# Reading a Lipocalin Surface Through Binder Substitutions

## The surface under the binder

The target is a lipocalin from Rhipicephalinae, a group of ticks; the sequence shown may be one domain of it. Lipocalins are typically barrel-shaped proteins that carry small molecules. The surface considered here combines strands and loops. Its strand residues include R47, K78, R82, R108, R113 and K114, all positively charged, alongside V88, A106, L111 and F131, which are not. Loop residues such as Y45, M49, S109, G110, D133 and G134 lie around them. A binder therefore meets charge, greasy patches and exposed backbone close together.

Target sequence: MKILIIVLATGLASGSFDYTGRATMQDFKTFLQAGSKIYLYYRSYSRQMNGGDPKCIYINHVTVLNATSFAYTEGYRKPDGRSIVYTVRARISKNYSADSPPVIRATRSGLQRKYRFEYFDTMAACAVITFSDGKCTTKCELHIWAGNVASGPSENCKREYDYSCPGRKMYQVYDNTCF

The binder is a minibinder of 68 residues, built mainly from helices. Its starting version has no pose that the modelling settles on with confidence, so its contacts cannot be described.

Starting binder: QEEEGLSDAALDRLLREALERAGRPYVPAQAYDLREFLAWAIAAGEDGVEEFVSKLRNDPEFLAQFRQ

The two are predicted to dock like this:
């Protein structure tokens, strides 16, 4: 048996390589298949357009391409009221040799972002996703299904957001004008 | 303050730099959409910015989608 396999088996508790509460590959599939818009509610960074930050940032129209690949539209509203919409393809994977979250590789017109799917609250339908920018700074996003957005993110989602981006602002990019 | 806002002015400066690196002219009619693509590429990290410059340099179909 390879040393890496033995170390992983003995280095993780009692026979499971996924810890309780860590988001799984299946959690991402469930979350992405909302059947309606998935709104970005909070993020730890701003995009300073003339007139403010964009609002009403969302994913919609999810198509399953295969077991690990999806296509969807992504969009937002500019401060001047114009809507921007584009197509994204995403592939999710997990490195089972490490205790790490699933990784989402999202591609827009040949440019790829790499996200980490940190946490999913199945009851509240909210999720925490992170990525590193080109300056090695962690950025955080809190997403929520449209059907749950009036109630807002759960306390669990907010805790996981704060854990992932401690001390960072929570820019709210959803409000009731986004319906 | 971790929040280095991606203002339109900051993105325009970065776009002009990317276009220069790619050997492409700054075309005002394209700049609006190219800035938004660059913002997306920055979120993809260093690899995303380099891929953006590569597409500007080597992919005429990429630029053609912004001729409106």
């Amino acid at each position: 048996m390879k040393i890496l396999i033995i170390v992983l088996a003995t280095g993780l508790a009692s026979g499971s390589f996924d810890y309780t509460g860590r988001a799984t590959m299946q959690d991402f599939k469930t979350f992405l298949q909302a059947g309606s818009k998935i709104y970005l509610y909070y993020r730890s960074y701003s995009r300073q357009m003339n007139g403010g930050d964009p609002k009403c940032i969302y994913i919609n129209h999810v198509t399953v391409l295969n077991a690990t690949s999806f296509a969807y539209t992504e969009g937002y509203r500019k401060p001047d009221g114009r809507s921007i919409v584009y197509t994204v393809r995403a592939r999710i994977s997990k490195n089972y040799s490490a205790d790490s979250p699933p990784v989402i590789r999202a591609t827009r017109s040949g440019l790829q972002r790499k996200y980490r799917f940190e946490y999913f609250d199945t009851m509240a339908a909210c999720a925490v996703i992170t990525f590193s920018d080109g300056k090695c700074t962690t950025k955080c996003e809190l997403h929520i299904w449209a059907g749950n957005v009036a109630s807002g993110p759960s306390e669990n989602c907010k805790r996981e957001y704060d854990y992932s981006c401690p001390g960072r602002k929570m820019y709210q990019v959803y409000d009731n004008t986004c319906f | 303050q971790e929040e280095e806002g991606l203002s339109d002015a900051a993105l325009d400066r970065l776009l002009r730099e990317a276009l220069e690196r790619a050997g492409r002219p700054y075309v005002p009619a394209q700049a609006y959409d190219l800035r938004e693509f660059l913002a997306w590429a920055i979120a993809a990290g260093e690899d995303g910015v380099e891929e953006f410059v590569s597409k500007l340099r080597n992919d005429p179909e990429f630029l053609a989608q912004f001729r409106q």

All structures here are computed, and the changes in binding are a model's predictions, not laboratory observations. Each mutant is compared with the reference, meaning the best design so far, and replaces it only if predicted binding improves. The starting binder is the first reference.

## The first half of helix 2

Problem: The first mutant carries Y32E. Residue 32 sits in the binder's helix 2, and because the reference lacks a reliable pose, what Y32 touches is unknown. The substitution trades a large aromatic ring for a smaller, negatively charged side chain. What might that do on this surface?

Solution: Y32E is computed to be favorable, and the mutant becomes the new reference. A confident pose now appears in which the binder's E32 forms salt bridges with the target's K78 and R82. The likely reason is charge: glutamate can pair with these two basic residues, while tyrosine is neutral.

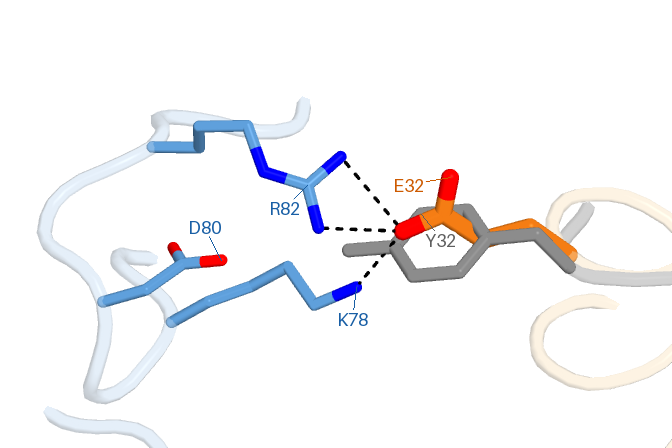
Close-up of Y32E, with the old side chain in gray, the new one in orange, and target residues K78, D80 and R82 in blue. The close-ups each come from a single predicted structure, whose polar contacts are dashed; some don't hold up in repeat predictions, and the text doesn't count them.

Problem: The next mutant combines E36Q, in helix 2, with E46D, in the loop that follows. In the reference, the binder's E36 forms a salt bridge with the target's R47 and a hydrogen bond to Y76. E46 makes only slight contact with G134 and K135. One substitution removes a charge; the other keeps the charge on a shorter side chain. How does the pair fare?

Solution: Predicted binding is reduced, and the reference stays. The mutant has no confident pose, so there are no new contacts to compare. Losing the negative charge opposite R47 is a plausible cause, but the two substitutions came together, and this result cannot separate them.

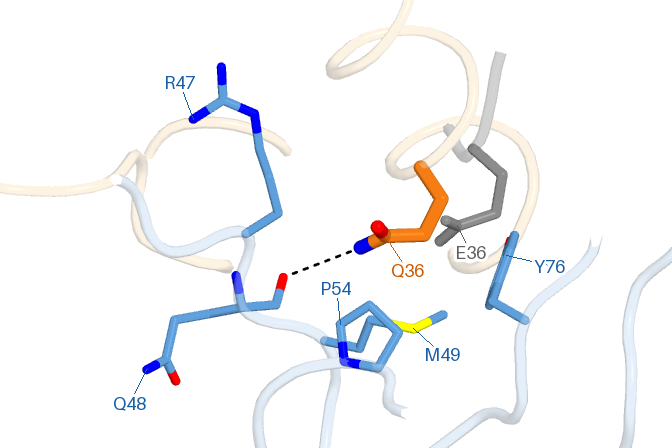
Close-up of E36Q, with target residues R47, Q48, M49, P54 and Y76.

## Helices 2 and 3 over residues 108 to 114

Problem: This mutant pairs A44G, in helix 2, with E51Q, in helix 3. In the reference, the binder's A44 packs against the target's R113, and E51 lies against L111. Glycine removes a small side chain; glutamine removes a charge but stays polar. What should change?

Solution: The pair is computed to be favorable and becomes the reference. The side chain of Q51 now hydrogen-bonds to the backbone of the target's Q112 and packs on that residue too. G44 makes only light contact with Q112, R113, K114 and S132. Elsewhere, the binder's W40 gains packing on V88 and A106, while K55 exchanges packing on G110 for a hydrogen bond to the backbone of S109. The new contacts of Q51 and W40 may both help, but the credit cannot be divided between the two substitutions.

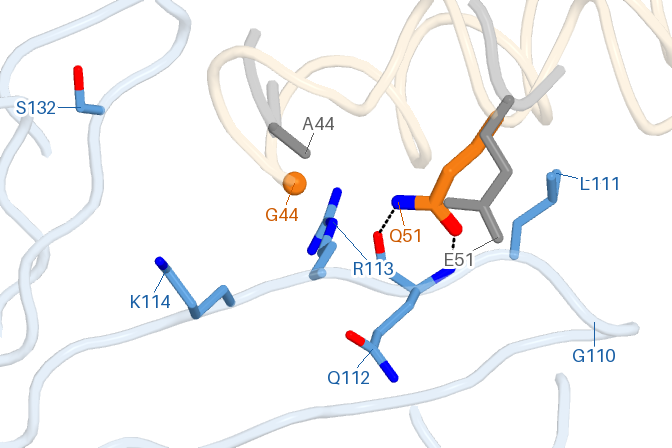
Close-up of E51Q and A44G, with target residues G110, L111, Q112, R113, K114 and S132.

Problem: F37L changes one greasy side chain in helix 2 for a smaller one without a ring. In the reference, the binder's F37 packs on the target's R108, S109 and L111. Does the lost bulk matter?

Solution: Predicted binding is improved, and L37 is carried forward. Leucine touches the same three target residues, so the contacts at this position do not explain the gain. Around it, the binder's A41 and F62 now pack on L111, and K55 packs on G110 again. In exchange, L11 loses its packing on R47 and K55 its hydrogen bond to the backbone of S109. Perhaps the smaller side chain leaves room for its neighbors to reach L111.

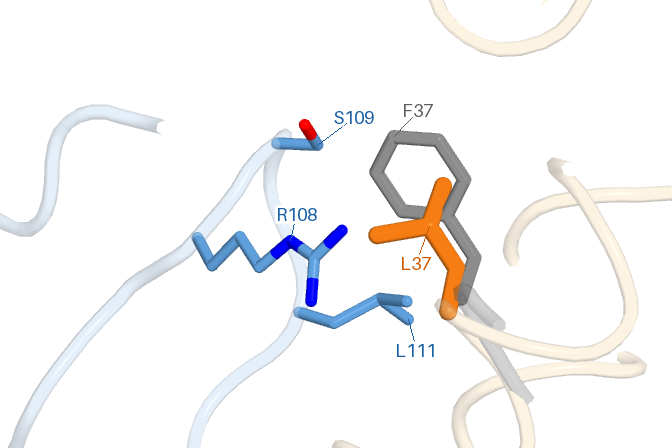
Close-up of F37L, with target residues R108, S109 and L111.

Problem: Now E36F is combined with G44A, both in helix 2. The reference's E36 has its salt bridge with the target's R47 and its hydrogen bond to Y76. G44 shares a backbone-to-backbone hydrogen bond with K114. The mutant puts a ring where there was a charge and restores the alanine that position 44 once had. What follows?

Solution: The mutant is computed to be strongly unfavorable, and the reference is kept. No confident pose remains, so its contacts cannot be read. Phenylalanine has no charge to offer R47, which may account for part of the loss, but the share belonging to G44A is unknown.

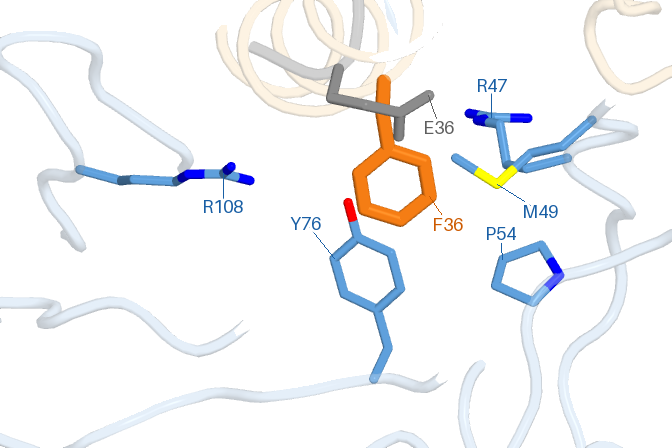
Close-up of E36F, with target residues R47, M49, P54, Y76 and R108.

## The turn after helix 2

Problem: G45N places a polar side chain in the loop after helix 2. The reference's G45 only grazes the target's S132, D133 and G134. Can asparagine find a partner here?

Solution: It does, yet predicted binding is essentially unchanged, so the reference stays. The side chain of N45 hydrogen-bonds to the backbone of the target's Q112. Meanwhile the binder's E4 loses a backbone-to-backbone hydrogen bond with S46, and W40 loses its packing on L111. These losses may offset the new bond.

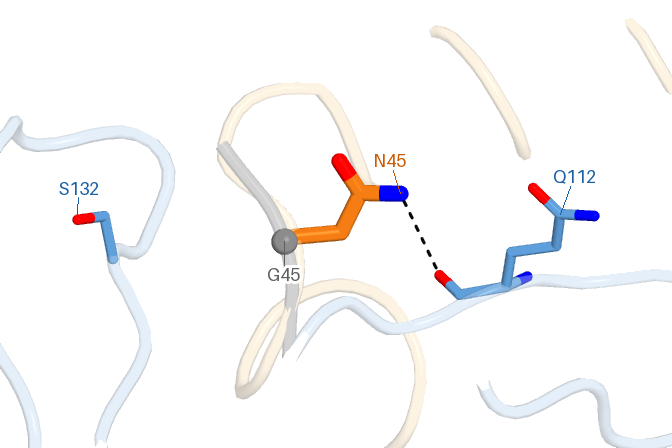
Close-up of G45N, with target residues Q112 and S132.

Problem: A43L, at the end of helix 2, is joined by G45T in the loop. In the reference, the binder's A43 packs on the target's F131, while G45 has only its faint contacts with S132, D133 and G134. Both substitutions add bulk. Is more side chain better?

Solution: The model sees little difference, and the reference is retained. L43 packs on the target's Y45 instead of F131. T45 forms a backbone-to-backbone hydrogen bond with G134, and the neighboring E46 gains packing on D133. The contacts do not show why these additions bring no predicted benefit.

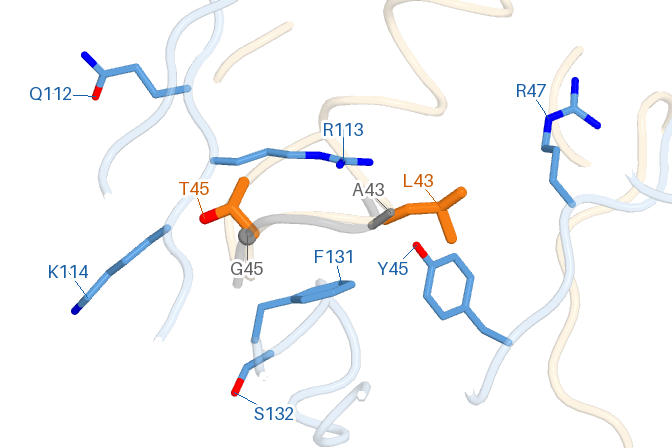
Close-up of A43L and G45T, with target residues Y45, R47, Q112, R113, K114, F131 and S132.

## Helix 2 beside R47 and Y76

Problem: E36L tests position 36 alone. The reference's glutamate holds a salt bridge with the target's R47 and a hydrogen bond to Y76. Leucine can do neither, but it can pack against greasy neighbors. Is that a fair exchange?

Solution: Predicted binding is reduced, so E36 remains in the reference. L36 does pack on the target's M49 and Y76. However, the binder's E4 and L6 lose backbone-to-backbone hydrogen bonds with S46, and the backbone of L6 loses its hydrogen bond to R47. A neutral side chain beside a basic residue is the likely weakness.

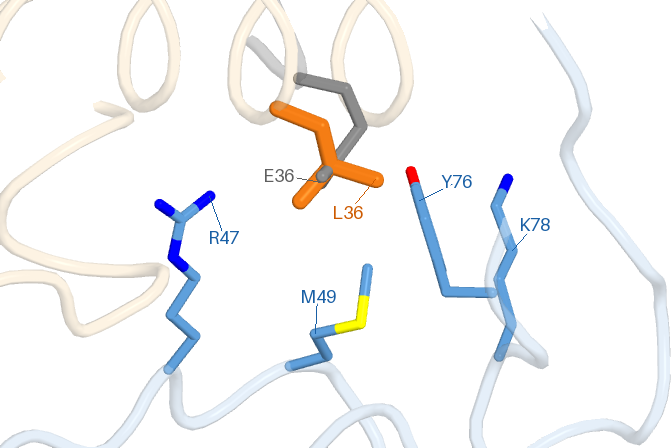
Close-up of E36L, with target residues R47, M49, Y76 and K78.

Problem: E36K reverses the charge at the same position. The old glutamate pairs with the target's R47 and hydrogen-bonds to Y76. What would a positive side chain do there?

Solution: E36K is computed to be highly unfavorable, and the reference does not change. K36 makes only weak contact with the target's I84 and R108. The binder's D8 loses its salt bridge with R47, and E4 and L6 lose their backbone-to-backbone hydrogen bonds with S46. Repulsion between like charges is the probable reason.

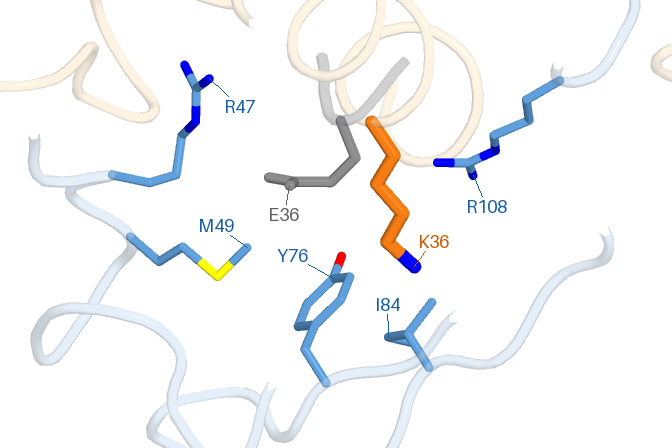
Close-up of E36K, with target residues R47, M49, Y76, I84 and R108.

## Helix 4 and the edges of the interface

Problem: Q65V lies in helix 4, where the reference's Q65 hydrogen-bonds to the target's S109. Valine cannot make that bond through its side chain. How much does the bond count for?

Solution: Apparently little: predicted binding is about unchanged, and the reference stands. V65 has no lasting contact with the target, and the binder's E4 also loses its backbone-to-backbone hydrogen bond with S46. The hydrogen bond to S109 may simply contribute little in this model.

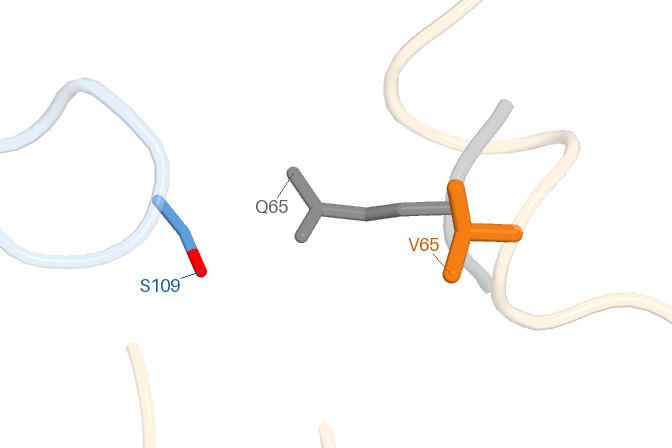
Close-up of Q65V, with target residue S109.

Problem: F62Q, also in helix 4, replaces an aromatic side chain with a polar one. The reference's F62 packs on the target's L111. Could glutamine fill its place?

Solution: Not according to the model, which gives reduced predicted binding; the reference keeps F62. Q62 only skims S109, and the binder's A41 loses its own packing on L111. Glutamine is probably too polar to replace a greasy ring against leucine.

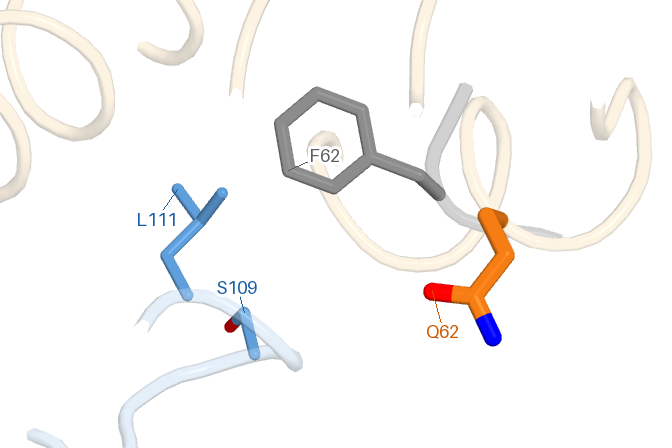
Close-up of F62Q, with target residues S109 and L111.

Problem: E46L returns to the loop after helix 2. The reference's E46 has only marginal contact with the target's S132, D133 and G134. What happens when its charge gives way to a greasy side chain?

Solution: Predicted binding is practically unchanged, and the reference remains. L46 has no steady contact with the target. Since E46 had little contact to lose, a small effect is unsurprising.

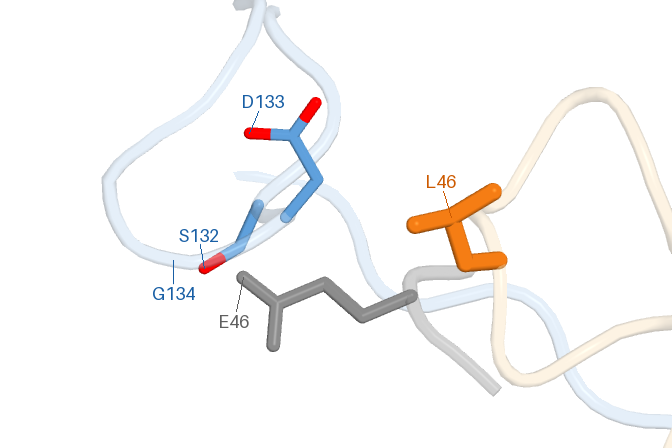
Close-up of E46L, with target residues S132, D133 and G134.

Problem: S7N sits in the binder's short strand 1, where the reference's S7 lightly touches the target's R47 and Q48. Asparagine is larger and still polar. Does its extra reach help?

Solution: The prediction hardly moves, so the reference is not replaced. N7 packs on Q48, but this added contact brings no predicted gain. One modest polar contact may be too little to matter.

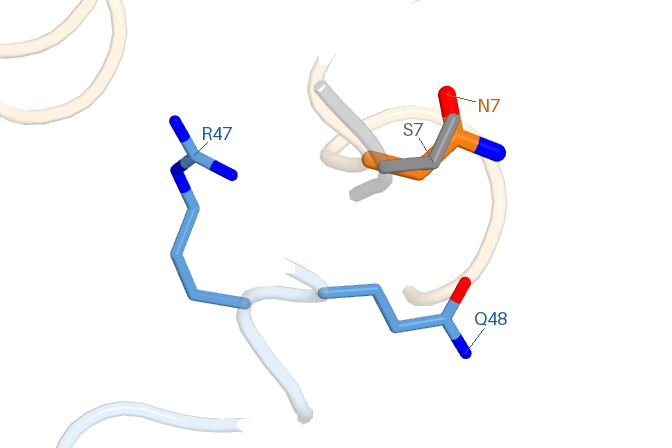
Close-up of S7N, with target residues R47 and Q48.

## Helices 2 and 3 beside L111 to K114

Problem: A43L now appears alone, without a change at position 45. The reference's A43 packs on the target's F131. What does leucine do by itself?

Solution: Predicted binding is again about the same, and A43 stays in the reference. L43 turns to the target's Y45, as it does in the earlier pair, while the binder's F62 loses its packing on L111. The new greasy contact may only make up for the one lost.

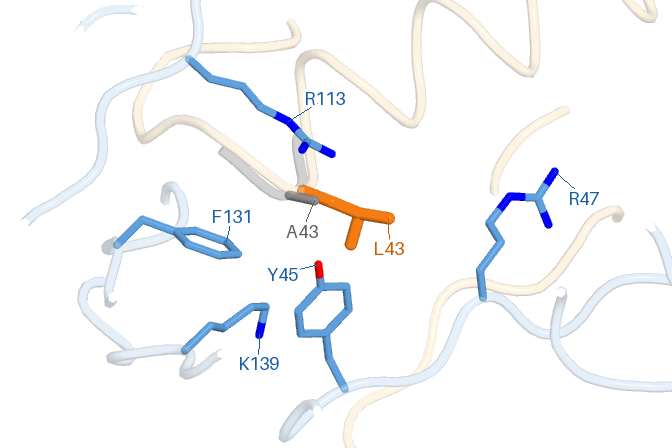
Close-up of A43L, with target residues Y45, R47, R113, F131 and K139.

Problem: Q51M revisits helix 3. The reference's Q51 packs on the target's L111 and Q112, and its side chain hydrogen-bonds to the backbone of Q112. Methionine is greasier and cannot repeat that bond. Which property counts for more?

Solution: Neither stands out, for predicted binding is nearly unchanged and the reference holds. M51 keeps the packing on L111. The side chain of the binder's W40 gains a hydrogen bond to the backbone of L111 but loses packing on Q112, and A41 loses its packing on L111. Gains and losses may roughly balance.

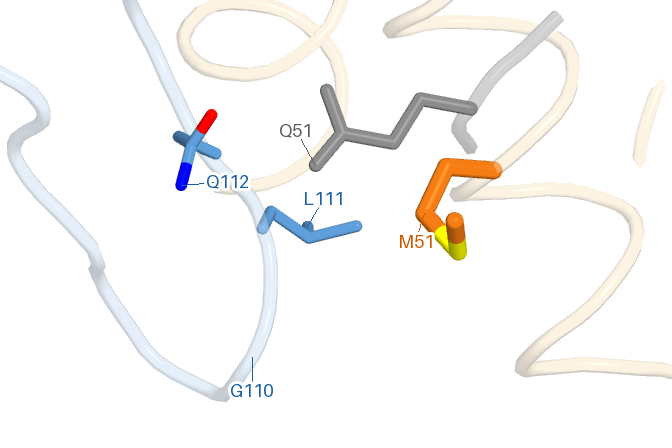
Close-up of Q51M, with target residues G110, L111 and Q112.

Problem: E36Q returns, this time with G44I. The reference's E36 has its salt bridge with the target's R47 and its hydrogen bond to Y76, and G44 has its backbone-to-backbone hydrogen bond with K114. What does this pair do?

Solution: The pair is computed to be unfavorable, and the reference is unchanged. Q36 keeps the hydrogen bond to Y76 but not the salt bridge. I44 packs on R113, while the bond with K114 disappears. The binder's A39 gains packing on R47, but E4 loses its backbone bond with S46 and L6 its backbone bond to R47. The lost charge and the added bulk are both plausible causes, and this mutant cannot separate them.

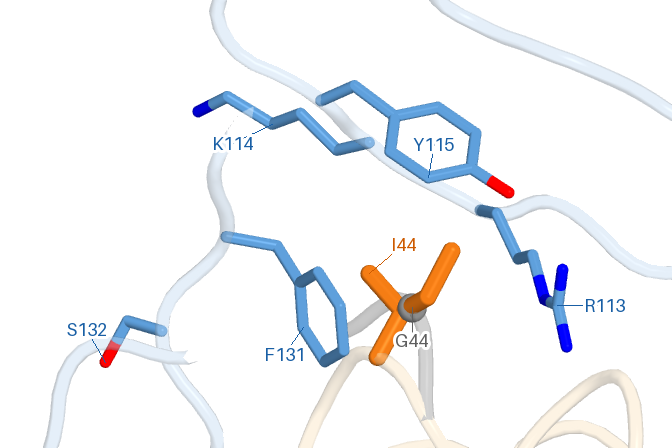
Close-up of G44I, with target residues R113, K114, Y115, F131 and S132.

Problem: G44L tests a bulky side chain at position 44 by itself. The reference's glycine offers its backbone to the target's K114. Can leucine's packing compensate for any disturbance?

Solution: It seems not: predicted binding is reduced, and G44 is kept. L44 packs on R113, but the backbone-to-backbone hydrogen bond with K114 is gone, as is the one between the binder's E4 and S46. The larger side chain probably keeps the helix from sitting as close to the target.

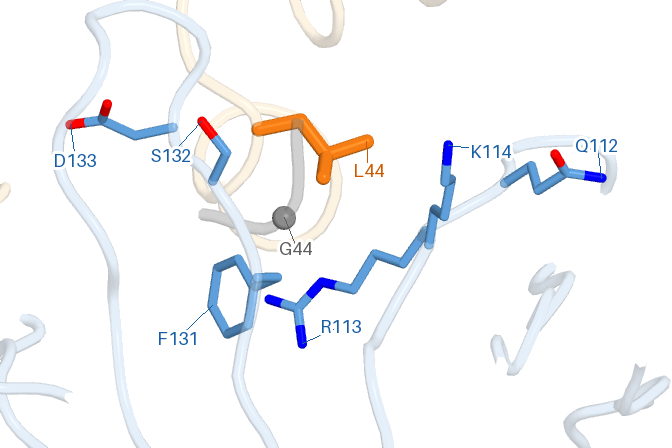
Close-up of G44L, with the old binder laid onto the new pose and target residues Q112, R113, K114, F131, S132 and D133.

Problem: A43G removes the side chain next to G44. The reference's A43 packs on the target's F131, a contact that glycine has no side chain to keep. What could replace it?

Solution: A43G is computed to be favorable, and the mutant becomes the reference. G43 forms a backbone-to-backbone hydrogen bond with the target's K114. The binder's E3 gains a hydrogen bond to Y171, L11 packs on R47, and the backbone of A39 bonds to R113; W40 loses its packing on Q112. With less bulk, the helix backbone may approach K114 more easily.

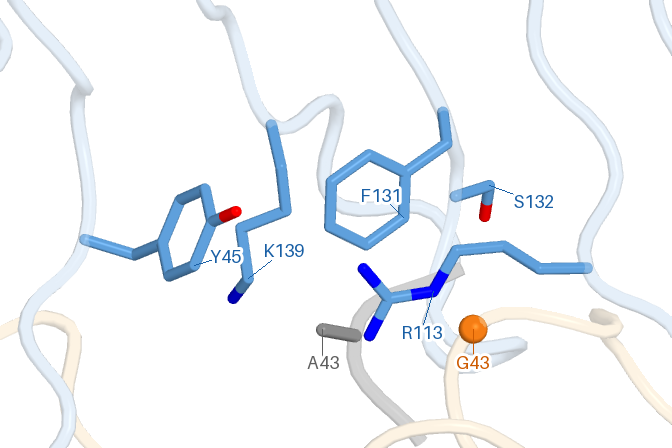
Close-up of A43G, with target residues Y45, R113, F131, S132 and K139.

## What this surface wants from a binder

The last reference is the best design overall. It carries Y32E, F37L, A43G, A44G and E51Q, and its predicted binding is far better than that of the starting binder, with a confident modelled interface.

Final binder: QEEEGLSDAALDRLLREALERAGRPYVPAQAEDLRELLAWAIGGGEDGVEQFVSKLRNDPEFLAQFRQ

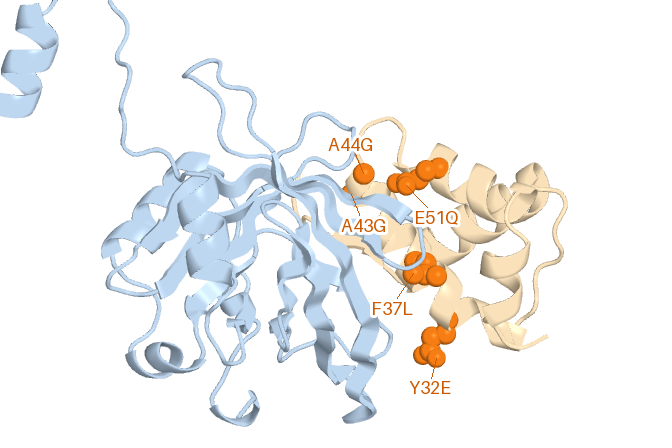
The whole final complex, with the target in pale blue, the binder in pale orange, and the side chains that differ from the start as orange spheres.

The predictions favor negative charge where the target is basic. Binder position 32 does well with glutamate, facing K78 and R82. Position 36 also favors glutamate, facing R47: leucine lowers predicted binding and lysine lowers it greatly, while glutamine and phenylalanine do poorly only in pairs with other substitutions. In the final model, E4 and D8 add salt bridges of their own, to K139 and R168 and to R47, though neither position is tested.

Around L111, the predictions favor greasy side chains. F62 fares better than glutamine, and L37 better than phenylalanine. W40, never varied, packs across V88, A106, L111 and their neighbors. Position 51 is more forgiving, since glutamine and methionine score alike.

Near K114, a slim helix seems to suit the target. Glycine is favored over alanine at position 43, where leucine brings no gain. At position 44, leucine is unfavorable alone and isoleucine in a pair; glycine's advantage over alanine is less certain, because those two were compared only alongside other changes.

Positions 7, 45, 46 and 65 appear tolerant of the single substitutions tried, so they offer little leverage here. What the predictions advise against is positive charge beside R47, loss of the greasy contact at position 62, and bulk at position 44.